# Changing a minibinder against uroporphyrin-III c-methyltransferase

A tryptophan sits on a loop of uroporphyrin-III c-methyltransferase, between a leucine and a proline, with an arginine just beyond each. That loop and the helices near it form the site addressed by a 91-residue helical minibinder.

The target sequence: MGKLLWKRVYDLPEKGDGFRILADRLWPRGISKEKACISEWAKEITPSSGLRQAYHRSEIDYKTFSELYAKELVQNPCTKDFTDKIKAELKNRNVTVLYANKDVEQSHIPVLQRFIEKVLNG

The starting binder: SKEIDKMVDENAIDFQKALKKVPPEKKEEKMLEFADRQFRKALGDDEETRKKRKELRKETKEDFEQARKIGQVDYEDLFDRMIDSLKEKLR

Predicted structure:
Amino acid sequence: MGKLLWKRVYDLPEKGDGFRILADRLWPRGISKEKACISEWAKEITPSSGLRQAYHRSEIDYKTFSELYAKELVQNPCTKDFTDKIKAELKNRNVTVLYANKDVEQSHIPVLQRFIEKVLNG
Amino acid sequence: SKEIDKMVDENAIDFQKALKKVPPEKKEEKMLEFADRQFRKALGDDEETRKKRKELRKETKEDFEQARKIGQVDYEDLFDRMIDSLKEKLR
């Protein structure tokens, strides 16, 4: 049974990363597809454009952003396929979720992490 | 400043509505023209401002080129990324 890991996409890929999923809507600047070594780009489970814009424009605070994004994950028809894929890969290897944002605690990543862990434990 | 960020955000909302009506092949250039207008309004047209404008144009063109290479061109996302960079350079 593999482990669920979290690292910045800019950190060097390691063999122990296993299945590498990029969890950002935009491709990370300054890194080629070849160098990123991603297995899957899961942009469909990232925050919607409207939600991301509202947060970035300071129309809502991080608490409100987090609550709304958690709701989006529950309602998103792609969520089940995404979590099923993680479960399947974890049977054979580690799964590493990649992100670009330096300010991870103010991003969508903590919300996504709690969501995936809840699904994996349930 | 906060006033400049607010001006850019308000202008960006209006522009985004207009951008939906622009043919896809012209959207990149219209976005770059929008950014140039924001620089001119906020900072004028001295040499340092022209350098920042050139940096933003280069970054934005690279973002479009990368999106085309990856095969996923989303103009709304690319615009938002350009706006973030614009606000950074105006500070």
């Amino acid at each position: 049974m593999g482990k669920l890991l979290w690292k910045r996409v800019y950190d060097l890929p390691e063999k122990g990363d296993g299945f590498r999923i990029l969890a950002d809507r935009l491709w990370p600047r300054g890194i080629s597809k070849e160098k990123a070594c991603i297995s899957e780009w899961a942009k469909e489970i990232t925050p919607s454009s409207g939600l991301r814009q509202a947060y970035h424009r300071s129309e809502i605070d991080y608490k409100t952003f987090s609550e709304l994004y958690a709701k989006e994950l529950v309602q998103n028809p792609c969520t089940k396929d995404f979590t099923d894929k993680i479960k399947a890969e974890l049977k054979n290897r580690n799964v590493t979720v990649l992100y670009a944002n330096k300010d991870v605690e103010q991003s969508h990543i903590p919300v996504l992490q709690r969501f995936i862990e809840k699904v994996l434990n349930g | 400043s906060k006033e400049i960020d607010k001006m850019v955000d308000e202008n960006a909302i209006d522009f985004q509505k207009a951008l939906k009506k622009v043919p896809p092949e012209k959207k990149e250039e219209k976005m770059l023209e929008f950014a140039d207008r924001q620089f001119r309004k906020a900072l004028g047209d001295d040499e340092e401002t022209r350098k920042k404008r050139k940096e933003l144009r280069k970054e934005t063109k690279e973002d479009f080129e990368q999106a085309r290479k990856i095969g996923q061109v989303d103009y709304e996302d690319l615009f938002d990324r350009m706006i973030d960079s614009l606000k950074e350079k105006l500070r």

Every structure and shift in binding described here comes from a computational model, and none has been measured. Each variant makes one change to the baseline, meaning the best binder so far, and only a predicted improvement is carried forward.

1. Up, down, or flat: where does binding go after changing E to T at position 76? Flat, the model predicts. This glutamate on the binder's fourth helix only grazes the target's S49 and Q53, and threonine does the same. With so little contact, neither its length nor its negative charge seems to matter much. The starting design remains the baseline.

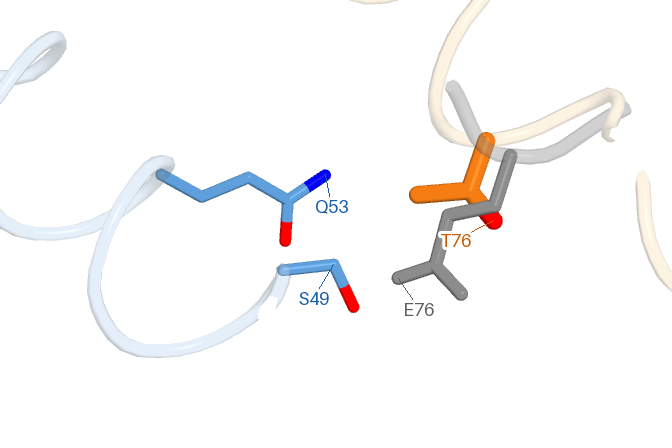
E to T at position 76, with the old side chain in gray, the new one in orange, and target residues S49 and Q53 in blue. Throughout, dashed lines are the polar contacts of just the one model drawn; the text follows the consensus of the predictions, so the two can differ.

2. Would Q to D at position 72 hurt the binder's grip on the target? No, it is predicted to improve it. The glutamine, in the binder's loop between the third and fourth helices, rests against the target's W41 and hydrogen bonds to its K43. Aspartate keeps the tryptophan contact and turns the link to K43 into a salt bridge. Pairing opposite charges is the likely benefit, although contacts also shift at binder residues Q66, I70 and D84. D72 joins the baseline.

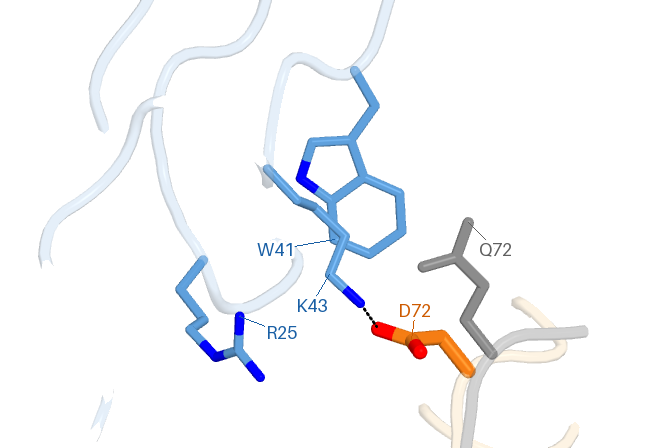
Q to D at position 72, with target residues R25, W41 and K43.

3. So if I introduce S to D at position 85, does binding go down? No, it is expected to hold steady. The serine, late in the fourth helix, hydrogen bonds to the target's R29, and aspartate makes a salt bridge there instead. That arginine already has an acidic partner in the binder's D63, which may be why another adds little. The baseline keeps its serine.

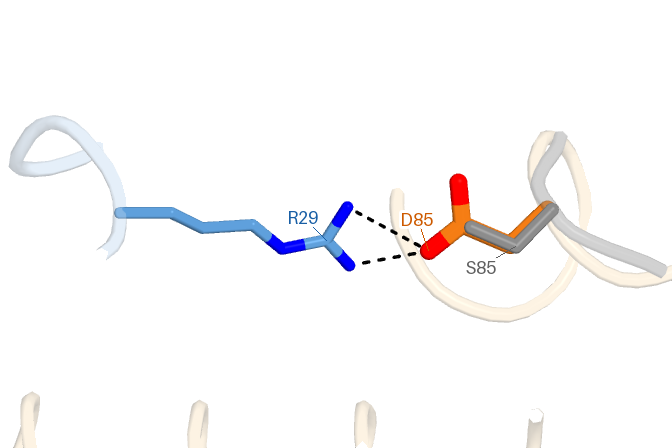
S to D at position 85, beside the target's R29.

4. After S to Y at position 85, how well does this binder bind? Less well than before, by the model's estimate. Tyrosine preserves the hydrogen bond to the target's R29 and also leans against it, while the binder's R81 loses its own packing with that arginine. The large ring may be displacing a more useful neighbor, a problem the smaller serine and aspartate would avoid. The change is dropped.

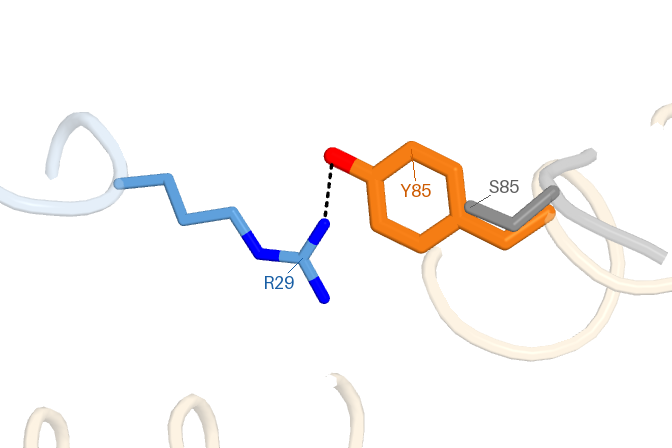
S to Y at position 85, beside the target's R29.

5. A quick check on E to D at position 76: gain, loss, or wash? A predicted wash. In the current baseline, the glutamate reaches the target's Q53 with a hydrogen bond. Aspartate has the same charge but is one carbon shorter, and it makes no lasting contact with the target. The bond appears to be worth little, as is common where water can take a partner's place. The baseline stays as it is.

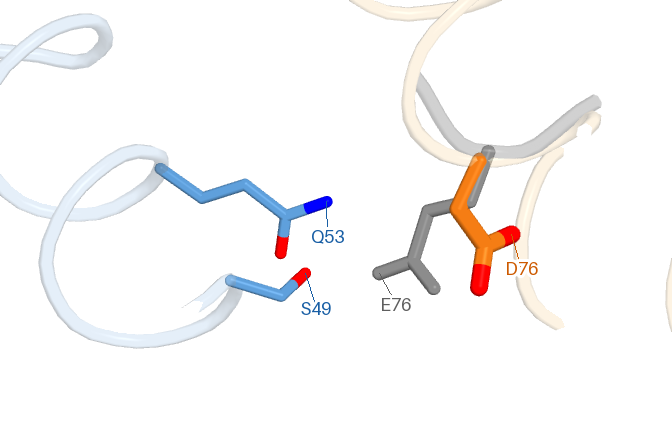
E to D at position 76, with target residues S49 and Q53.

6. Does binding go up, go down, or stay flat with D to P at position 9? Down, in the prediction. The aspartate on the binder's first helix lies against the target's R57, and proline gives up that contact. The binder's D80 also loses its hold on the target's Q53. Proline removes a negative charge near an arginine and lacks the backbone hydrogen that helps maintain a helix, so either effect could contribute. D9 stays.

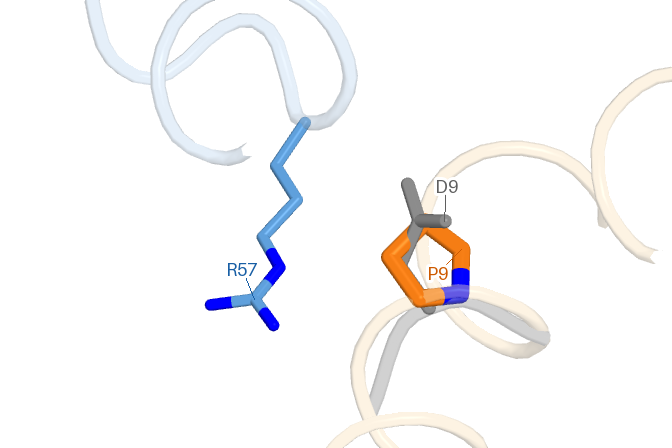
D to P at position 9, with the target's R57.

7. Would the variant with D to M at position 84 have a weaker hold on the target? No, its predicted binding is far better. The aspartate on the fourth helix hydrogen bonds to the target's H56, whereas methionine settles against that histidine. A flexible, nonpolar side chain can fit closely around a ring and is cheaper to pull out of water than a charged one, which plausibly explains the gain. Among other shifts, the binder's D72 gains a salt bridge to the target's R25, while the binder's D80 loses its bridge to the target's R52. The baseline now carries D72 and M84.

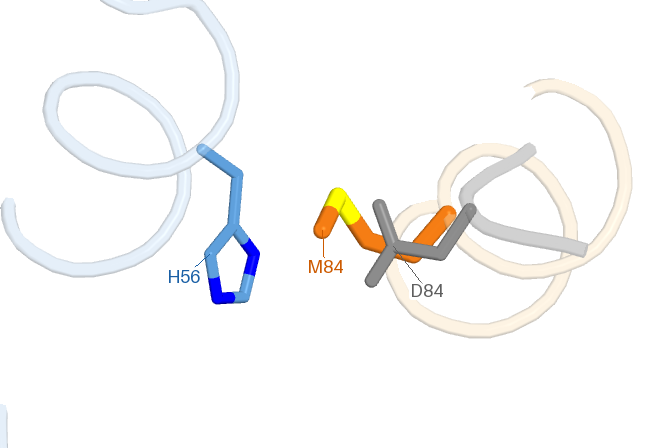
D to M at position 84, beside the target's H56.

8. If I put in N to D at position 11, does binding drop? No, the model has it holding steady. Neither side chain makes a lasting contact with the target from this spot on the first helix. The site is rich in positive residues, but an extra negative charge with no partner in reach seems to do little. The change is not kept.

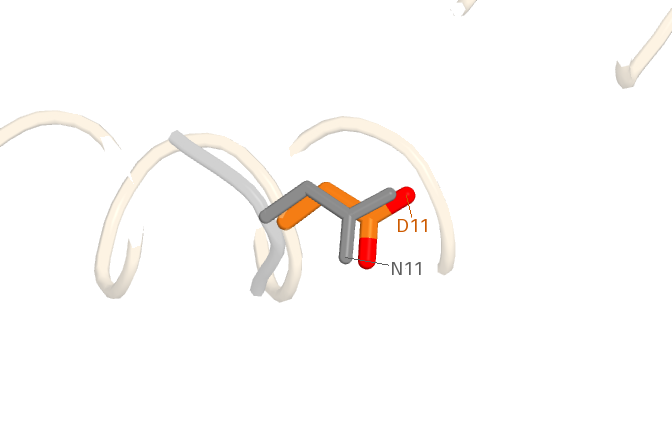
N to D at position 11, with no target residue near enough to be drawn.

9. How well does the binder hold on after R to F at position 81? Far less well, according to the model. This arginine on the fourth helix fits against the target's L26 and R29 and hydrogen bonds to the backbone of its W27. Phenylalanine removes the close approach of like charges at R29 and touches the target's L26 and R52, but its ring cannot make the backbone bond. Losing that anchor probably outweighs any relief from repulsion. The baseline retains R81.

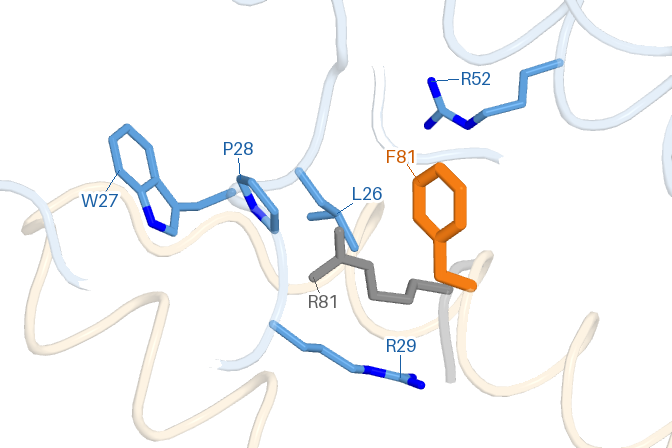
R to F at position 81, with target residues L26, W27, P28, R29 and R52.

10. Is R to G at position 81 a gain, a loss, or a wash? A large predicted loss. With no side chain, glycine only brushes the target's L26 and R29, and the bond to the backbone of its W27 is gone. The binder's D72 and D74 also lose their salt bridges to the target's R25. Glycine may loosen the helix too, but the result again suggests that the arginine's contacts are worth more than its charge costs. The variant is set aside.

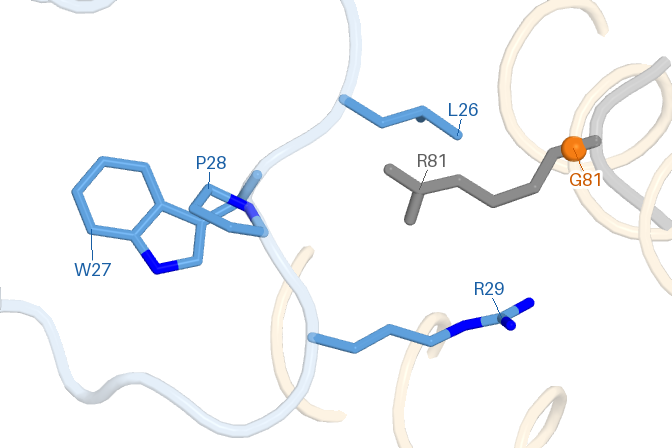
R to G at position 81, with target residues L26, W27, P28 and R29.

11. Up, down, or flat after D to F at position 77? Computed binding goes down. This aspartate on the fourth helix forms salt bridges with the target's R25 and R52, hydrogen bonds to its S49 and nestles against its L26. Phenylalanine touches all of them but offers neither a charge nor a hydrogen bonding group. A spot between arginines appears to need charge pairing more than bulk, and D77 remains.

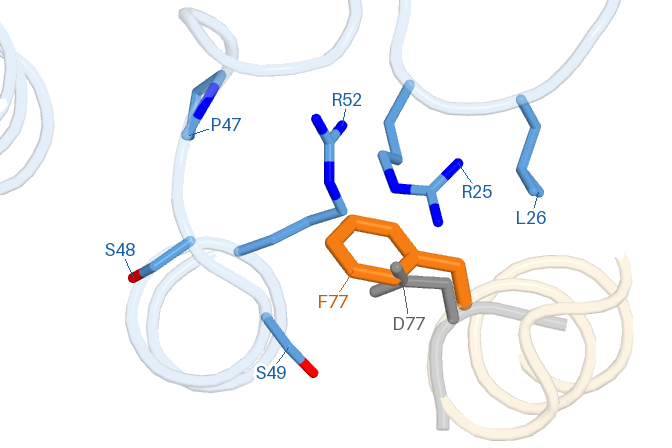
D to F at position 77, with target residues including R25, L26, S49 and R52.

12. Would D to E at position 9 hurt the binder's grip? Yes, it is predicted to weaken it greatly. Glutamate keeps the charge and lies against the target's R57, as aspartate does. The losses appear elsewhere: binder residues D63 and E76 stop packing against the target's R29 and S49, respectively, and the binder's D72 loses its salt bridge to the target's R25. The longer side chain might nudge the whole binder, but the local contacts do not explain so large a drop. The baseline keeps D9.

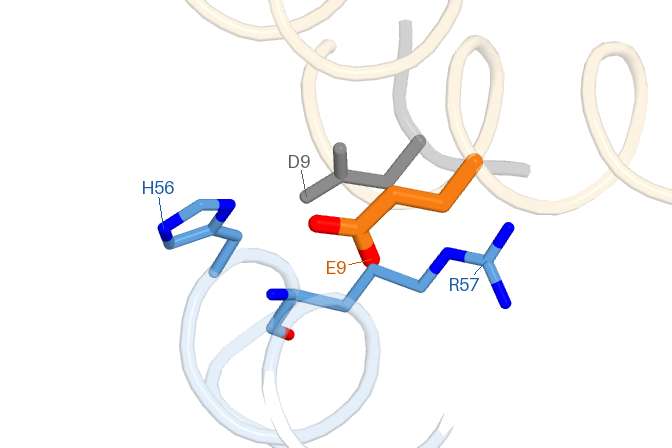
D to E at position 9, with target residues H56 and R57.

13. So if I introduce D to W at position 80, does binding fall? Yes, the model has it falling sharply. The aspartate on the fourth helix sits against the target's Q53 and H56, hydrogen bonding to the histidine. Tryptophan leaves H56 and contacts the target's Q53 and R57, while the binder's Q16 loses its hydrogen bond to R57. The ring is probably too bulky for this meeting of helices, and new hydrogen bonds elsewhere do not compensate. D80 stays.

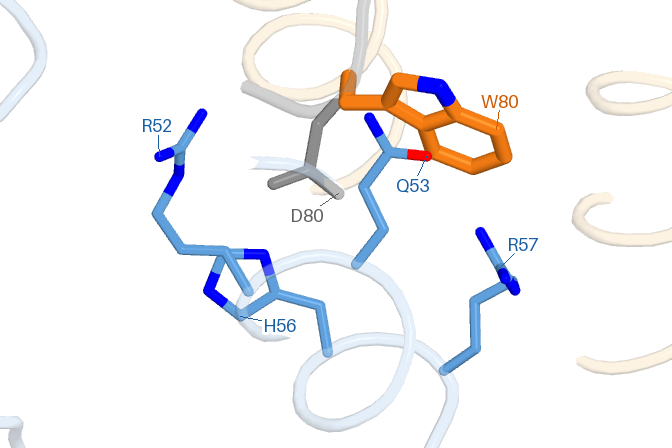
D to W at position 80, with target residues R52, Q53, H56 and R57.

14. After E to D at position 76, now with M84 in the baseline, how well does this binder bind? About as well as before, the model suggests. Here the glutamate touches the target's S49 and Q53 and hydrogen bonds to the latter. Aspartate holds Q53 only through its own backbone, and the binder's L78 slips off the target's L26. The position again looks tolerant, and the baseline is unchanged.

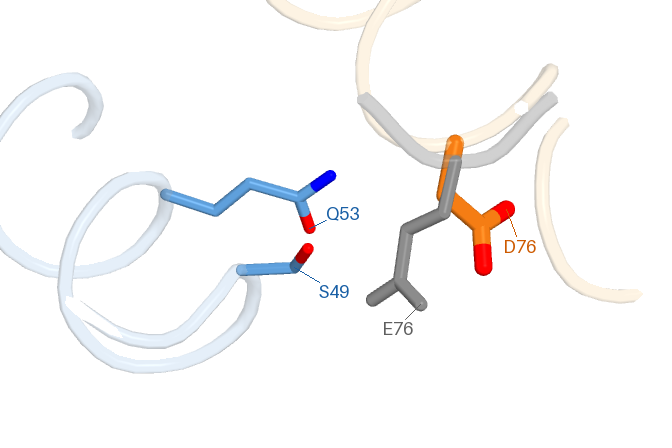
E to D at position 76, shown with the target's S49 and Q53.

15. A quick check on I to L at position 70: gain, loss, or wash? A predicted gain. The isoleucine on the third helix contacts the target's W27, K33 and W41. Leucine keeps the tryptophans and lets go of the lysine, while the binder's Q16 gains a hydrogen bond to the target's Q53. Leucine branches farther from the backbone, which generally suits a helix and may fit these rings better, though the contacts alone do not settle the cause. L70 enters the baseline.

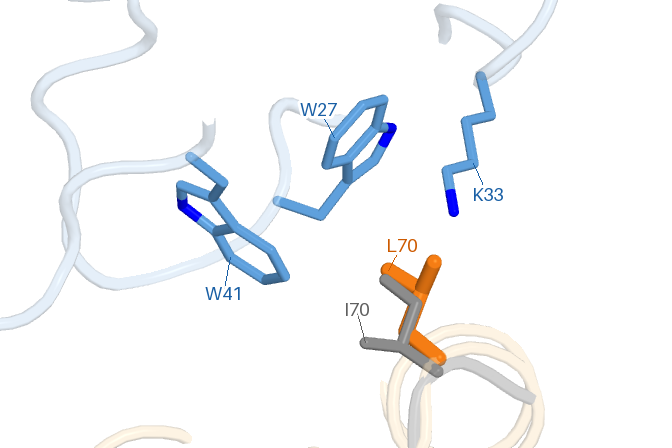
I to L at position 70, with target residues W27, K33 and W41.

16. Is binding up, down, or flat with Q to R at position 66? Flat, as modelled. The glutamine on the third helix rests on the target's W27, and so does arginine. Both can lay a carbon chain or a planar end group against an aromatic ring, so the added charge seems to make little difference. The baseline keeps Q66.

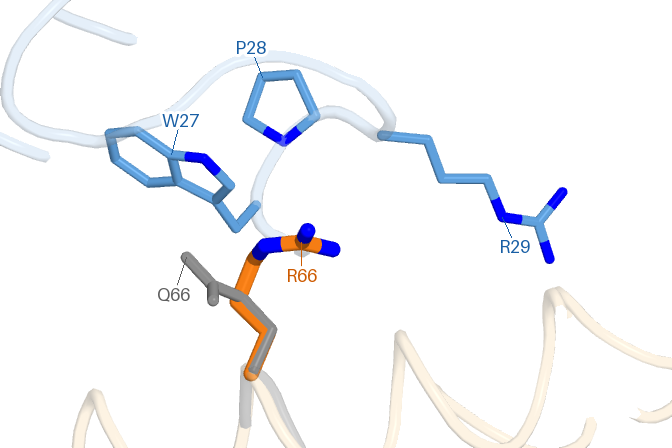
Q to R at position 66, with target residues W27, P28 and R29.

17. Would R to W at position 81 loosen the binder's hold? Yes, predicted binding is far weaker. Tryptophan presses against the target's L26, W27 and R29, yet lacks the arginine's hydrogen bond to the W27 backbone. Binder residues Q16 and E76 also lose their bonds to the target's Q53. Tryptophan does have a hydrogen bond donor, but apparently cannot place it where arginine does. R81 stays.

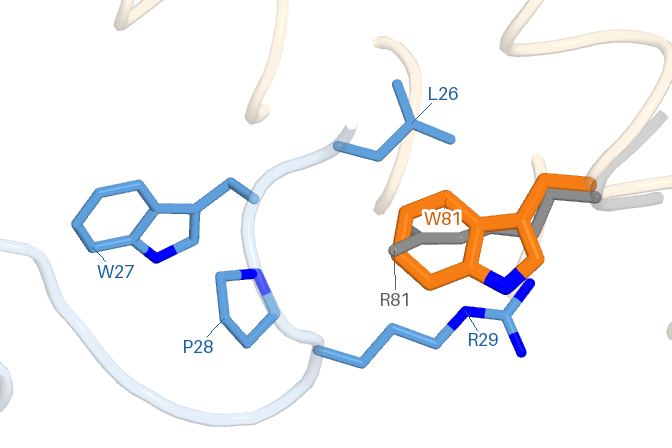
R to W at position 81, with target residues L26, W27, P28 and R29.

The best design combines Q to D at position 72, D to M at position 84 and I to L at position 70. It is predicted to bind far better than the start, and its interface is modelled with confidence.

The final binder: SKEIDKMVDENAIDFQKALKKVPPEKKEEKMLEFADRQFRKALGDDEETRKKRKELRKETKEDFEQARKLGDVDYEDLFDRMIMSLKEKLR

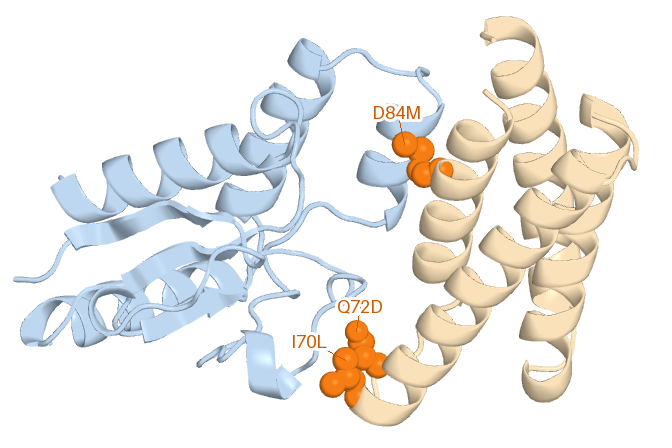
The final complex, with the target in pale blue, the binder in pale orange, and the side chains that differ from the start as orange spheres.

So what does this target want from a binder? The predictions favor acidic side chains placed directly against its positive patch. The binder's D72 pairs with the target's K43 and R25, its D74 with R25, and its D77 with R25 and R52. They also favor medium-sized nonpolar side chains on the target's rings: leucine at position 70 against W27 and W41, and above all methionine at position 84 against H56.

Arginine is the preferred residue at binder position 81, despite the like charge nearby. Every replacement tried loses the bond to the target's W27 backbone and is predicted to bind far less well. Along the target helix bearing H56 and R57, the model prefers short aspartates at binder positions 9 and 80, with the binder's I13 and Q16 also contacting R57.

Binder positions 11, 66 and 76 tolerate the changes tried, and adding a negative charge at 85 brings no clear benefit. The predictions argue against the aromatic side chains tried at 77, 80, 81 and 85, against glycine at 81, and against either proline or the seemingly conservative glutamate at 9.